Scientist: The target is a putative Se/S carrier protein-like domain-containing protein from Oscillospiraceae: MNFEYCLIVFNSTHAAMAAEKALKGSFEITIMPTLREISQSCGISVRFLPGDYDAVKAFLPGSPVPEGSYTIYGVARVDGKVVPQQLYPELA

The starting nanobody, numbered sequentially, is: QVQLVESGGGLVQPGGRLRLSCAASGFTSDDYSMQWYRQSPGTERELVAAILIGGGFTDYGDSVKGRFTISRDNAKTTVYLEMNSLKPEDTATYYCSALAGLDDYWGRGTQVTVSS

Predicted starting complex, target first:
């Protein structure tokens, strides 16, 4: 993965709050506004290190965060622009 | 250009209080977050508090929850950290940070010392 960071976006504020609470004890995270390049209903996102992607992805299903409530992106700068790429769920 | 300027640090006795300020300039929208980090000698930098400028959502590190409050002014140009019930372990350099898209911005830091 050649991303500058990973970003979790949510379908509700409840899911975002649950994720922030669950992840901050185990992972280095920061809250940030959901990127305007991502069209989602919740404006709160969680940023984490790309090297932690596999661990975060494995952690979330066992957490209080509802299944199906989140999408994970890798985020990179391409030609001076912010470009999010959906990583989870995997696109068919 | 974005600039972050901290102020309000100083020396205070245990149980005391301080208010830190971070003045932000150069943003073209309120679509960013601001954070306070702190670092003591020999330790890694730790997140103290964060706020989403546009929506006002806040979050806190476990060691300061209930004692510290992050807020912003009505103009959304200054972020504050109200520090109450200060302890010697709160002694650190406090840094204001902002996150906008892929861009990380940092202030120069302000020293807080809690000592008898």
């Amino acid at each position: 993965m050649n991303f500058e960071y990973c970003l979790i976006v949510f379908n509700s504020t409840h899911a975002a709050m649950a994720a922030e609470k669950a992840l901050k004890g185990s992972f280095e995270i920061t809250i940030m506004p959901t990127l305007r390049e991502i069209s989602q209903s919740c404006g709160i996102s969680v940023r984490f290190l790309p090297g932690d992607y596999d661990a975060v992805k494995a952690f979330l299903p066992g957490s209080p965060v509802p299944e199906g409530s989140y999408t994970i992106y890798g985020v990179a700068r391409v030609d001076g622009k912010v470009v999010p790429q959906q990583l989870y769920p995997e696109l068919a | 250009q974005v600039q972050l300027v901290e102020s309000g640090g100083g020396l205070v006795q245990p149980g005391g209080r301080l208010r830190l300020s971070c003045a932000a300039s150069g943003f073209t929208s309120d679509d960013y977050s601001m954070q306070w980090y702190r670092q003591s000698p020999g330790t890694e930098r730790e997140l103290v508090a964060a706020i989403l400028i546009g929506g006002g959502f806040t979050d806190y590190g476990d060691s300061v929850k209930g004692r510290f409050t992050i807020s912003r002014d009505n103009a959304k140009t200054t972020v504050y950290l109200e520090m109450n019930s200060l302890k010697p372990e709160d002694t650190a350099t406090y840094y204001c940070s902002a996150l906008a898209g892929l861009d990380d911005y940092w202030g120069r830091g302000t020293q807080v010392t809690v000592s008898s």

Colleague: However plausible, all the structures and binding effects here are computed, not measured.

Scientist: I'm deciding whether to order S33L/A50M/L102Y. Is it predicted to bind better or worse than the starting reference?

Colleague: Far worse, with no reliable pose. Originally, binder Ser33 hydrogen-bonds to the backbone of target Ile31, Ala50 touches that residue, and Leu102 lies against target Glu4, Tyr5, Val75, Arg77 and Val82. All three substitutions add bulk, so crowding is plausible.

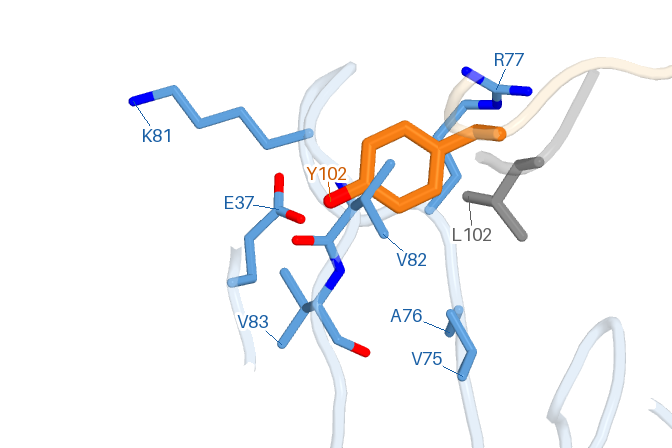
L102Y overlaid on the earlier pose near target Val75, Arg77 and Val82, with the old side chain gray, the new orange and target residues blue. Only one of the repeated predictions is pictured each time, with dashes for its possible hydrogen bonds; the description keeps to bonds found in a majority of the models.

Scientist: Consider L52H/D59Q/L99A. Does it raise, lower or preserve binding?

Colleague: It lowers predicted binding sharply, leaving no dependable pose. Binder Leu52 covered target Ile31, Met32, Pro33 and Ile44; Asp59 paired with target Lys24; Leu99 touched target Met32 and Arg47. Losing hydrophobic contact or the salt bridge could each contribute.

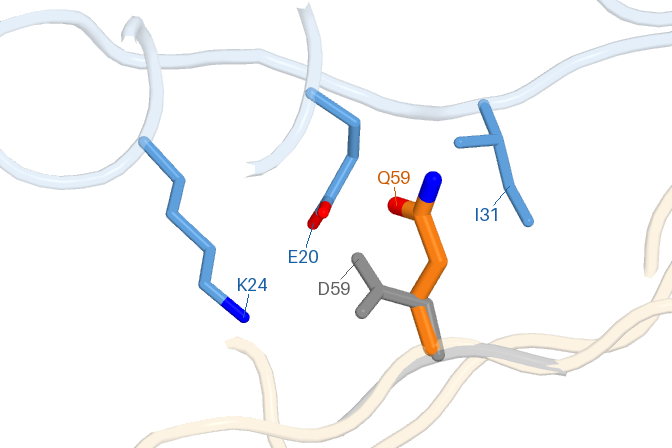
D59Q overlaid on the earlier pose near target Glu20, Lys24 and Ile31.

Scientist: True or false: D59M changes binding very little.

Colleague: False; predicted binding improves, making this the reference. Binder Asp59 paired with target Lys24 but sat near the like-charged Glu20. Methionine instead rests against target Glu20, Ile29, Thr30 and Ile31, so relieved repulsion and added packing probably outweigh the lost salt bridge. Binder Leu47 also replaces Gln35 against target Thr30.

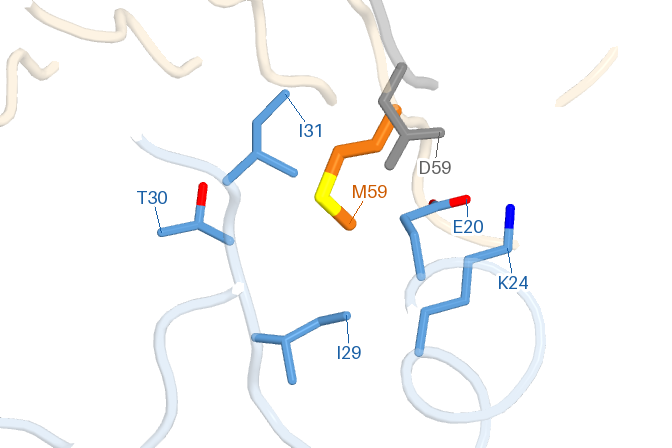
D59M with target Glu20, Lys24, Ile29, Thr30 and Ile31.

Scientist: Does S33I/M59D/A100W improve binding, or is it a liability?

Colleague: A major liability in the model, with no settled pose. It reverses the methionine gain, removes the hydroxyl from binder Ser33, and adds a large ring at Ala100, which had no consistent contact. Their effects can't be separated.

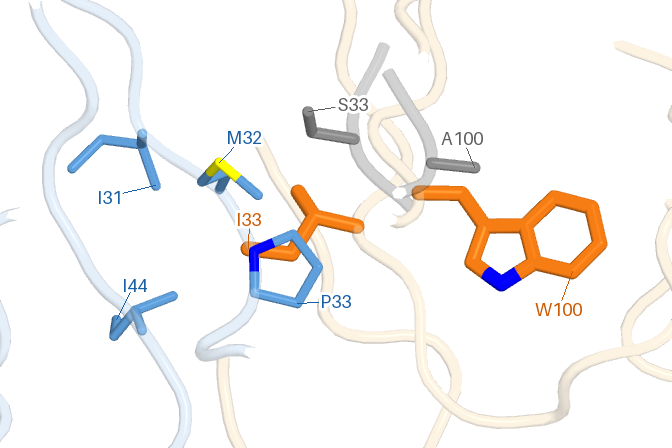
S33I/A100W with target Ile31, Met32, Pro33 and Ile44.

Scientist: After L52F, does the binder attach better?

Colleague: No, it's predicted to attach far less well, and no pose is trustworthy. Phenylalanine is hydrophobic like the binder's Leu52, but its rigid ring may not fit the patch around target Ile31 and Pro33 with the present binder neighbours.

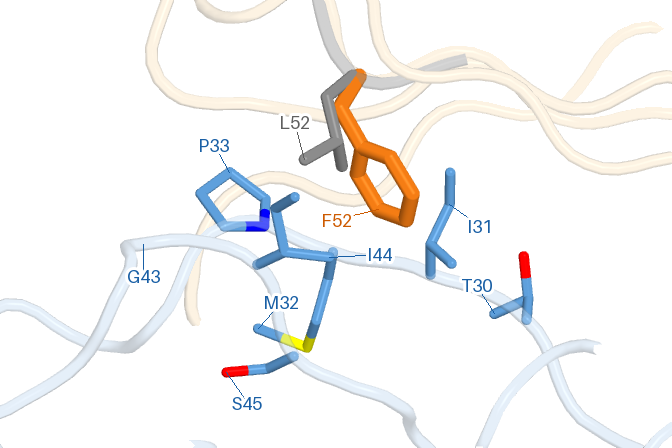
L52F overlaid on the earlier pose near target Ile31, Met32, Pro33 and Ile44.

Scientist: What's the verdict on L52H alone?

Colleague: Unfavourable, with much weaker predicted binding and no clear pose. Histidine's polar ring probably suits the hydrophobic target patch under binder Leu52 poorly.

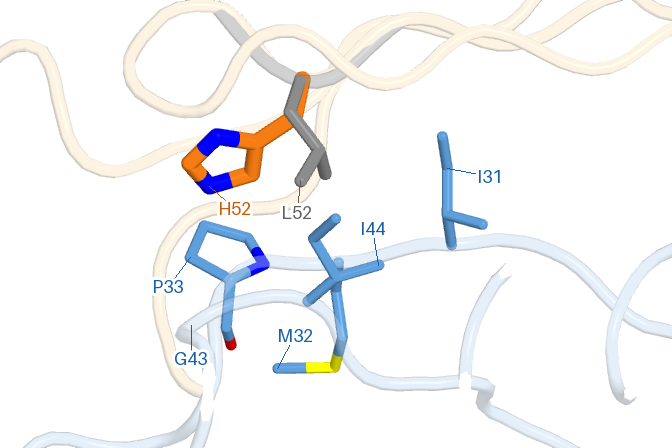
L52H overlaid on the earlier pose near target Ile31, Pro33 and Ile44.

Scientist: If I order S33L, should I expect better or worse binding?

Colleague: Expect much worse. Leucine touches target Ile31 and Pro33 but loses serine's hydrogen bond and its contact with target Met32. Binder Leu47 also leaves target Thr30, while Ala50 and Leu52 leave target Ile31, suggesting the extra bulk pries the surfaces apart.

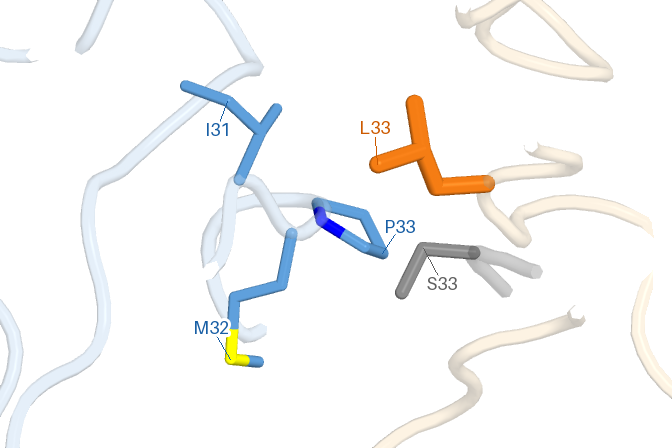
S33L with target Ile31, Met32 and Pro33.

Scientist: Consider T58V. Does binding rise, fall or hold?

Colleague: It's predicted to hold, so the reference stays. Either residue only grazes target Ile31, so the binder's hydroxyl here seems dispensable.

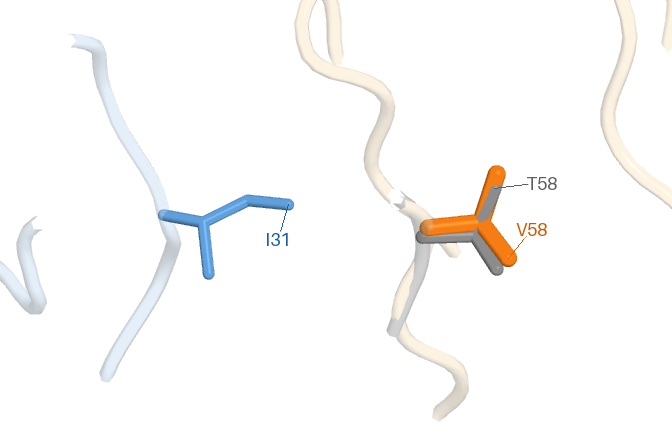
T58V beside target Ile31.

Scientist: True or false: Y32E makes little difference.

Colleague: False; modelled binding deteriorates badly, with no credible pose. Binder Tyr32 only brushed target Pro33, so the contacts don't explain it. Perhaps the ring supports its own loop, CDR1.

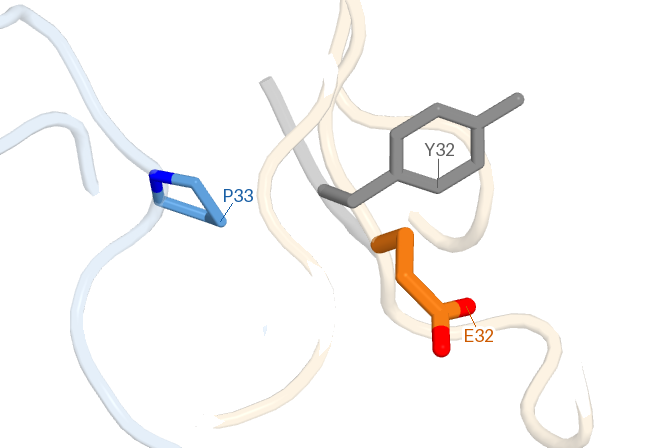
Y32E beside target Pro33.

Scientist: Is G54R an improvement or a liability?

Colleague: A predicted improvement, and the new reference. Neither glycine nor arginine at this CDR2 position contacts the target consistently, but binder Gln35 gains hydrogen bonds to target Thr30 and the Ile31 backbone. The benefit may be indirect.

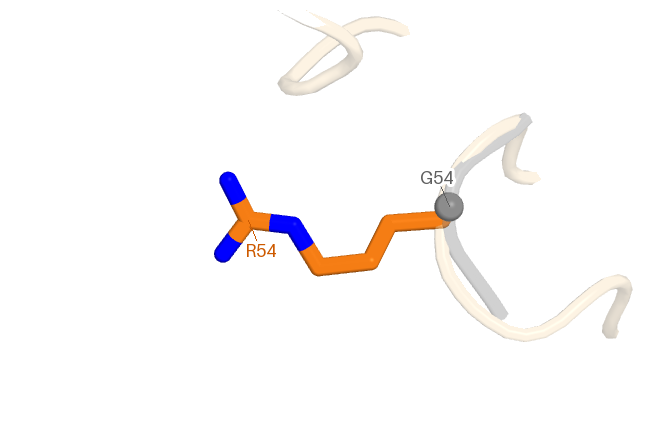
G54R, with no target residue close enough to draw.

Scientist: Does the binder attach better after S33Y/T58K/D104T?

Colleague: No, far less well in the prediction, which finds no reliable pose. Tyrosine may crowd the site of binder Ser33, as leucine seemed to. Threonine removes binder Asp104's salt bridge with target Arg47, and lysine adds charge at the peripheral position 58.

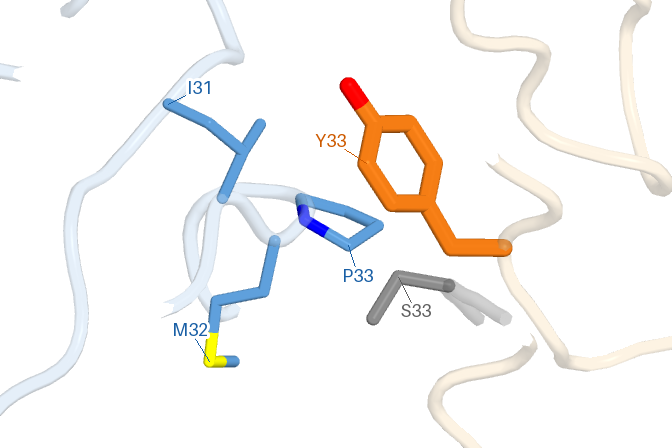
S33Y with target Ile31, Met32 and Pro33.

Scientist: What's the verdict on D31R/L52K/L102I?

Colleague: Strongly unfavourable for predicted binding, and the pose is uncertain. Lysine puts charge on the hydrophobic patch that binder Leu52 covered, a plausible cause. However, binder Asp31, which skimmed target Pro33, also reverses charge, and the well-packed Leu102 changes shape.

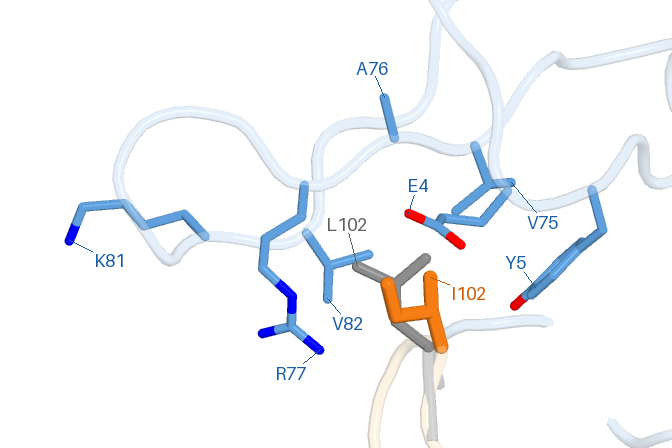
L102I with target Tyr5, Val75, Arg77 and Val82.

Scientist: Would ordering Y32V/F57S/L102T get me better or worse binding?

Colleague: Far worse, as modelled, with no convincing pose. Binder Phe57 lay against target Met17, Ile31 and Ile44. Small polar residues there and at Leu102 probably leave two hydrophobic patches poorly covered, and Tyr32 loses its ring too.

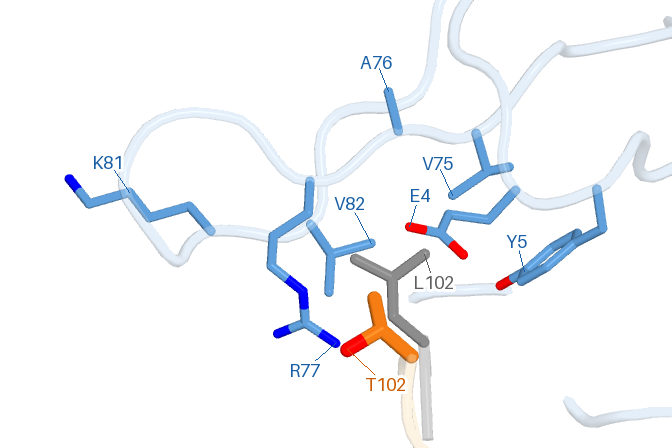
L102T overlaid on the earlier pose near target Tyr5, Val75 and Val82.

Scientist: Consider L99I. Does it raise, lower or preserve binding?

Colleague: It preserves predicted binding and isn't carried forward. In this reference, binder Leu99 touches target Arg47; isoleucine keeps that and adds target Met32. The two similarly sized side chains seem interchangeable here.

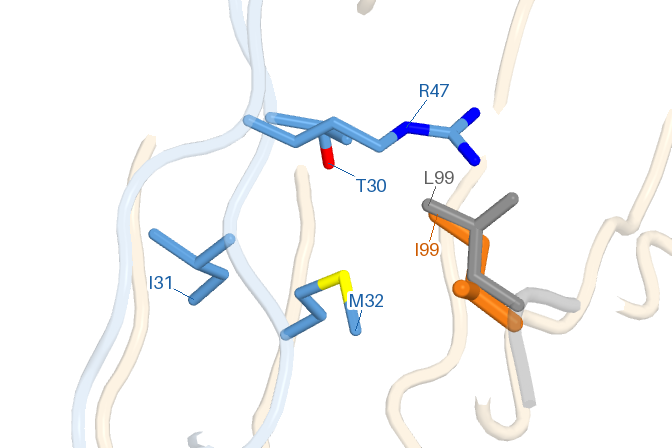
L99I with target Met32 and Arg47.

Scientist: True or false: R54G/L99F/L102G changes binding very little.

Colleague: False; computed binding drops steeply, without a dependable pose. This undoes the arginine gain, puts a ring where binder Leu99 met target Arg47, and deletes the side chain lying against target Tyr5 and Val82. Any of these could matter.

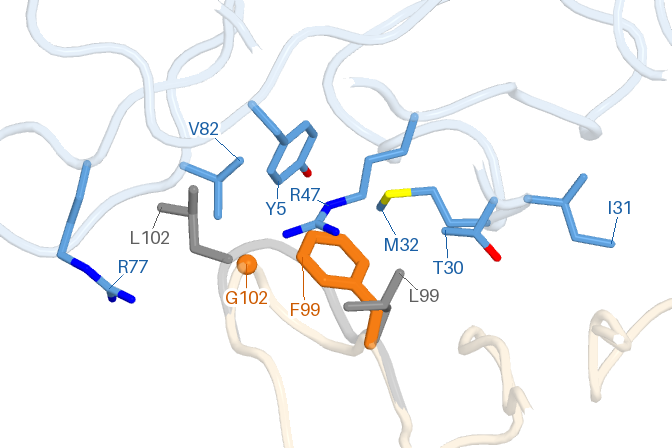
L99F/L102G overlaid on the earlier pose near target Tyr5, Met32, Arg47 and Val82.

Scientist: Does S33P/L102F/D103E help, or is it a liability?

Colleague: It's a severe predicted liability, with no settled pose. Proline lacks binder Ser33's hydroxyl and constrains the backbone. Phenylalanine may overfill Leu102's site, while glutamate keeps the charge but could misalign binder Asp103's salt bridge with target Arg77.

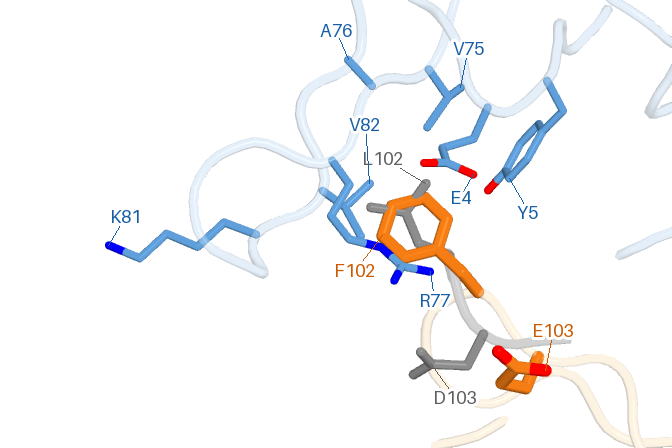
L102F/D103E with target Tyr5, Val75, Arg77 and Val82.

Scientist: After M59T/L102G/D104W, does the binder attach better?

Colleague: No, it's expected to attach much less well, and the pose is unresolved. Threonine probably can't match binder Met59's reach across target Glu20, Lys24 and Ile31. Glycine abandons Leu102's packing, and tryptophan can't form a salt bridge with target Arg47.

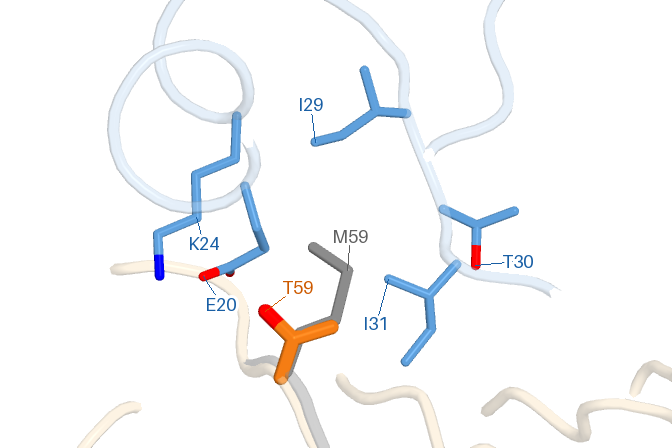
M59T overlaid on the earlier pose near target Glu20, Lys24 and Ile31.

Scientist: What's the verdict on A50L/L52F/L99I?

Colleague: Favourable: predicted binding improves, and this becomes the reference. Binder Leu50 and Phe52 touch the same target residues as their predecessors, with larger hydrophobic side chains, while Ile99 trades target Arg47 for Met32. Binder Met59 gains target Met17, Ser33 swaps its hydrogen bond and Met32 contact for packing against target Pro33, and Gln35 loses its bond to target Thr30.

Alone, on earlier references, L52F fares badly and L99I is neutral. Leu50 may help the ring settle, but no design isolates it.

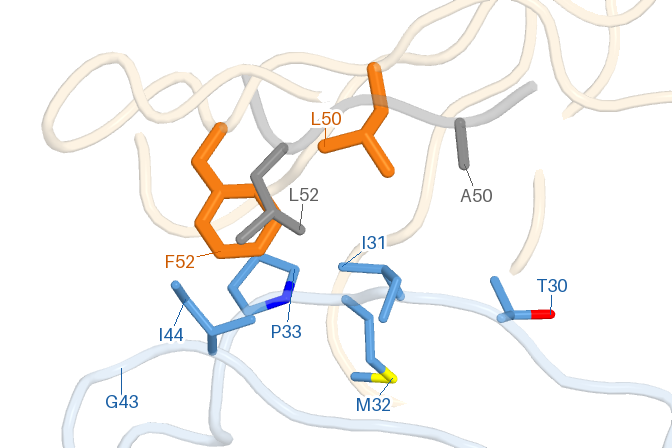
A50L/L52F with target Ile31, Met32, Pro33 and Ile44.

Scientist: Should I expect better or worse binding if I order L102I?

Colleague: Neither; it's predicted to be about the same, and the reference stands. Isoleucine keeps target Tyr5, Arg77 and Val82 but loses Glu4 and Val75, suggesting the site tolerates some reshaping.

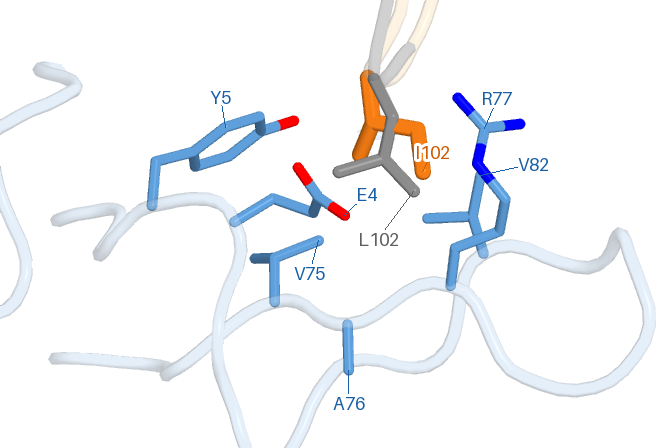
L102I with target Glu4, Tyr5, Val75, Arg77 and Val82.

Scientist: Which design is best overall?

Colleague: The one carrying A50L/L52F/G54R/D59M/L99I, predicted to bind far better than the start, with a confidently modelled interface: QVQLVESGGGLVQPGGRLRLSCAASGFTSDDYSMQWYRQSPGTERELVALIFIRGGFTMYGDSVKGRFTISRDNAKTTVYLEMNSLKPEDTATYYCSAIAGLDDYWGRGTQVTVSS

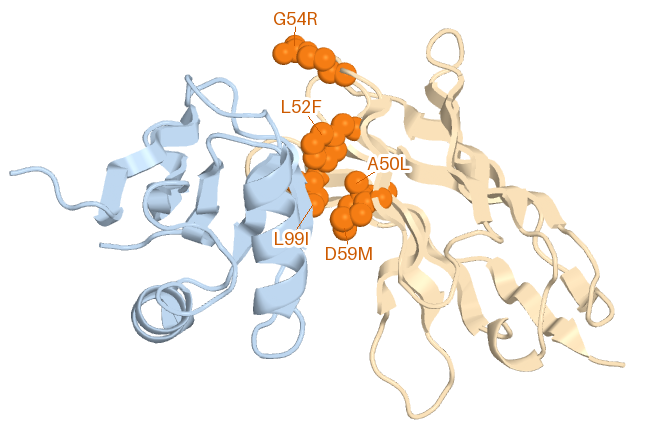
The final complex, target pale blue and binder pale orange, with side chains that differ from the start as orange spheres.

Scientist: So what does this target want from a binder?

Colleague: The predictions favour hydrophobic cover of target Met17, Ile31, Met32, Pro33 and Ile44, supplied by binder Leu50, Phe52, Phe57, Met59 and Ile99. Methionine beats aspartate beside target Glu20, and Phe52 is favoured only in combination. In CDR3, position 102 suits leucine or isoleucine against target Tyr5 and Val82, while Gly101's backbone hydrogen-bonds to that tyrosine.

Around these patches, binder Asp31, Asp62, Asp103 and Asp104 pair with target Arg36, Lys24, Arg77 and Arg47 respectively, though none is tested alone. In the binder, the predictions also favour keeping Arg54 and a small Ser33, and avoiding bulk at 33, polar residues at 52 and glutamate at 32.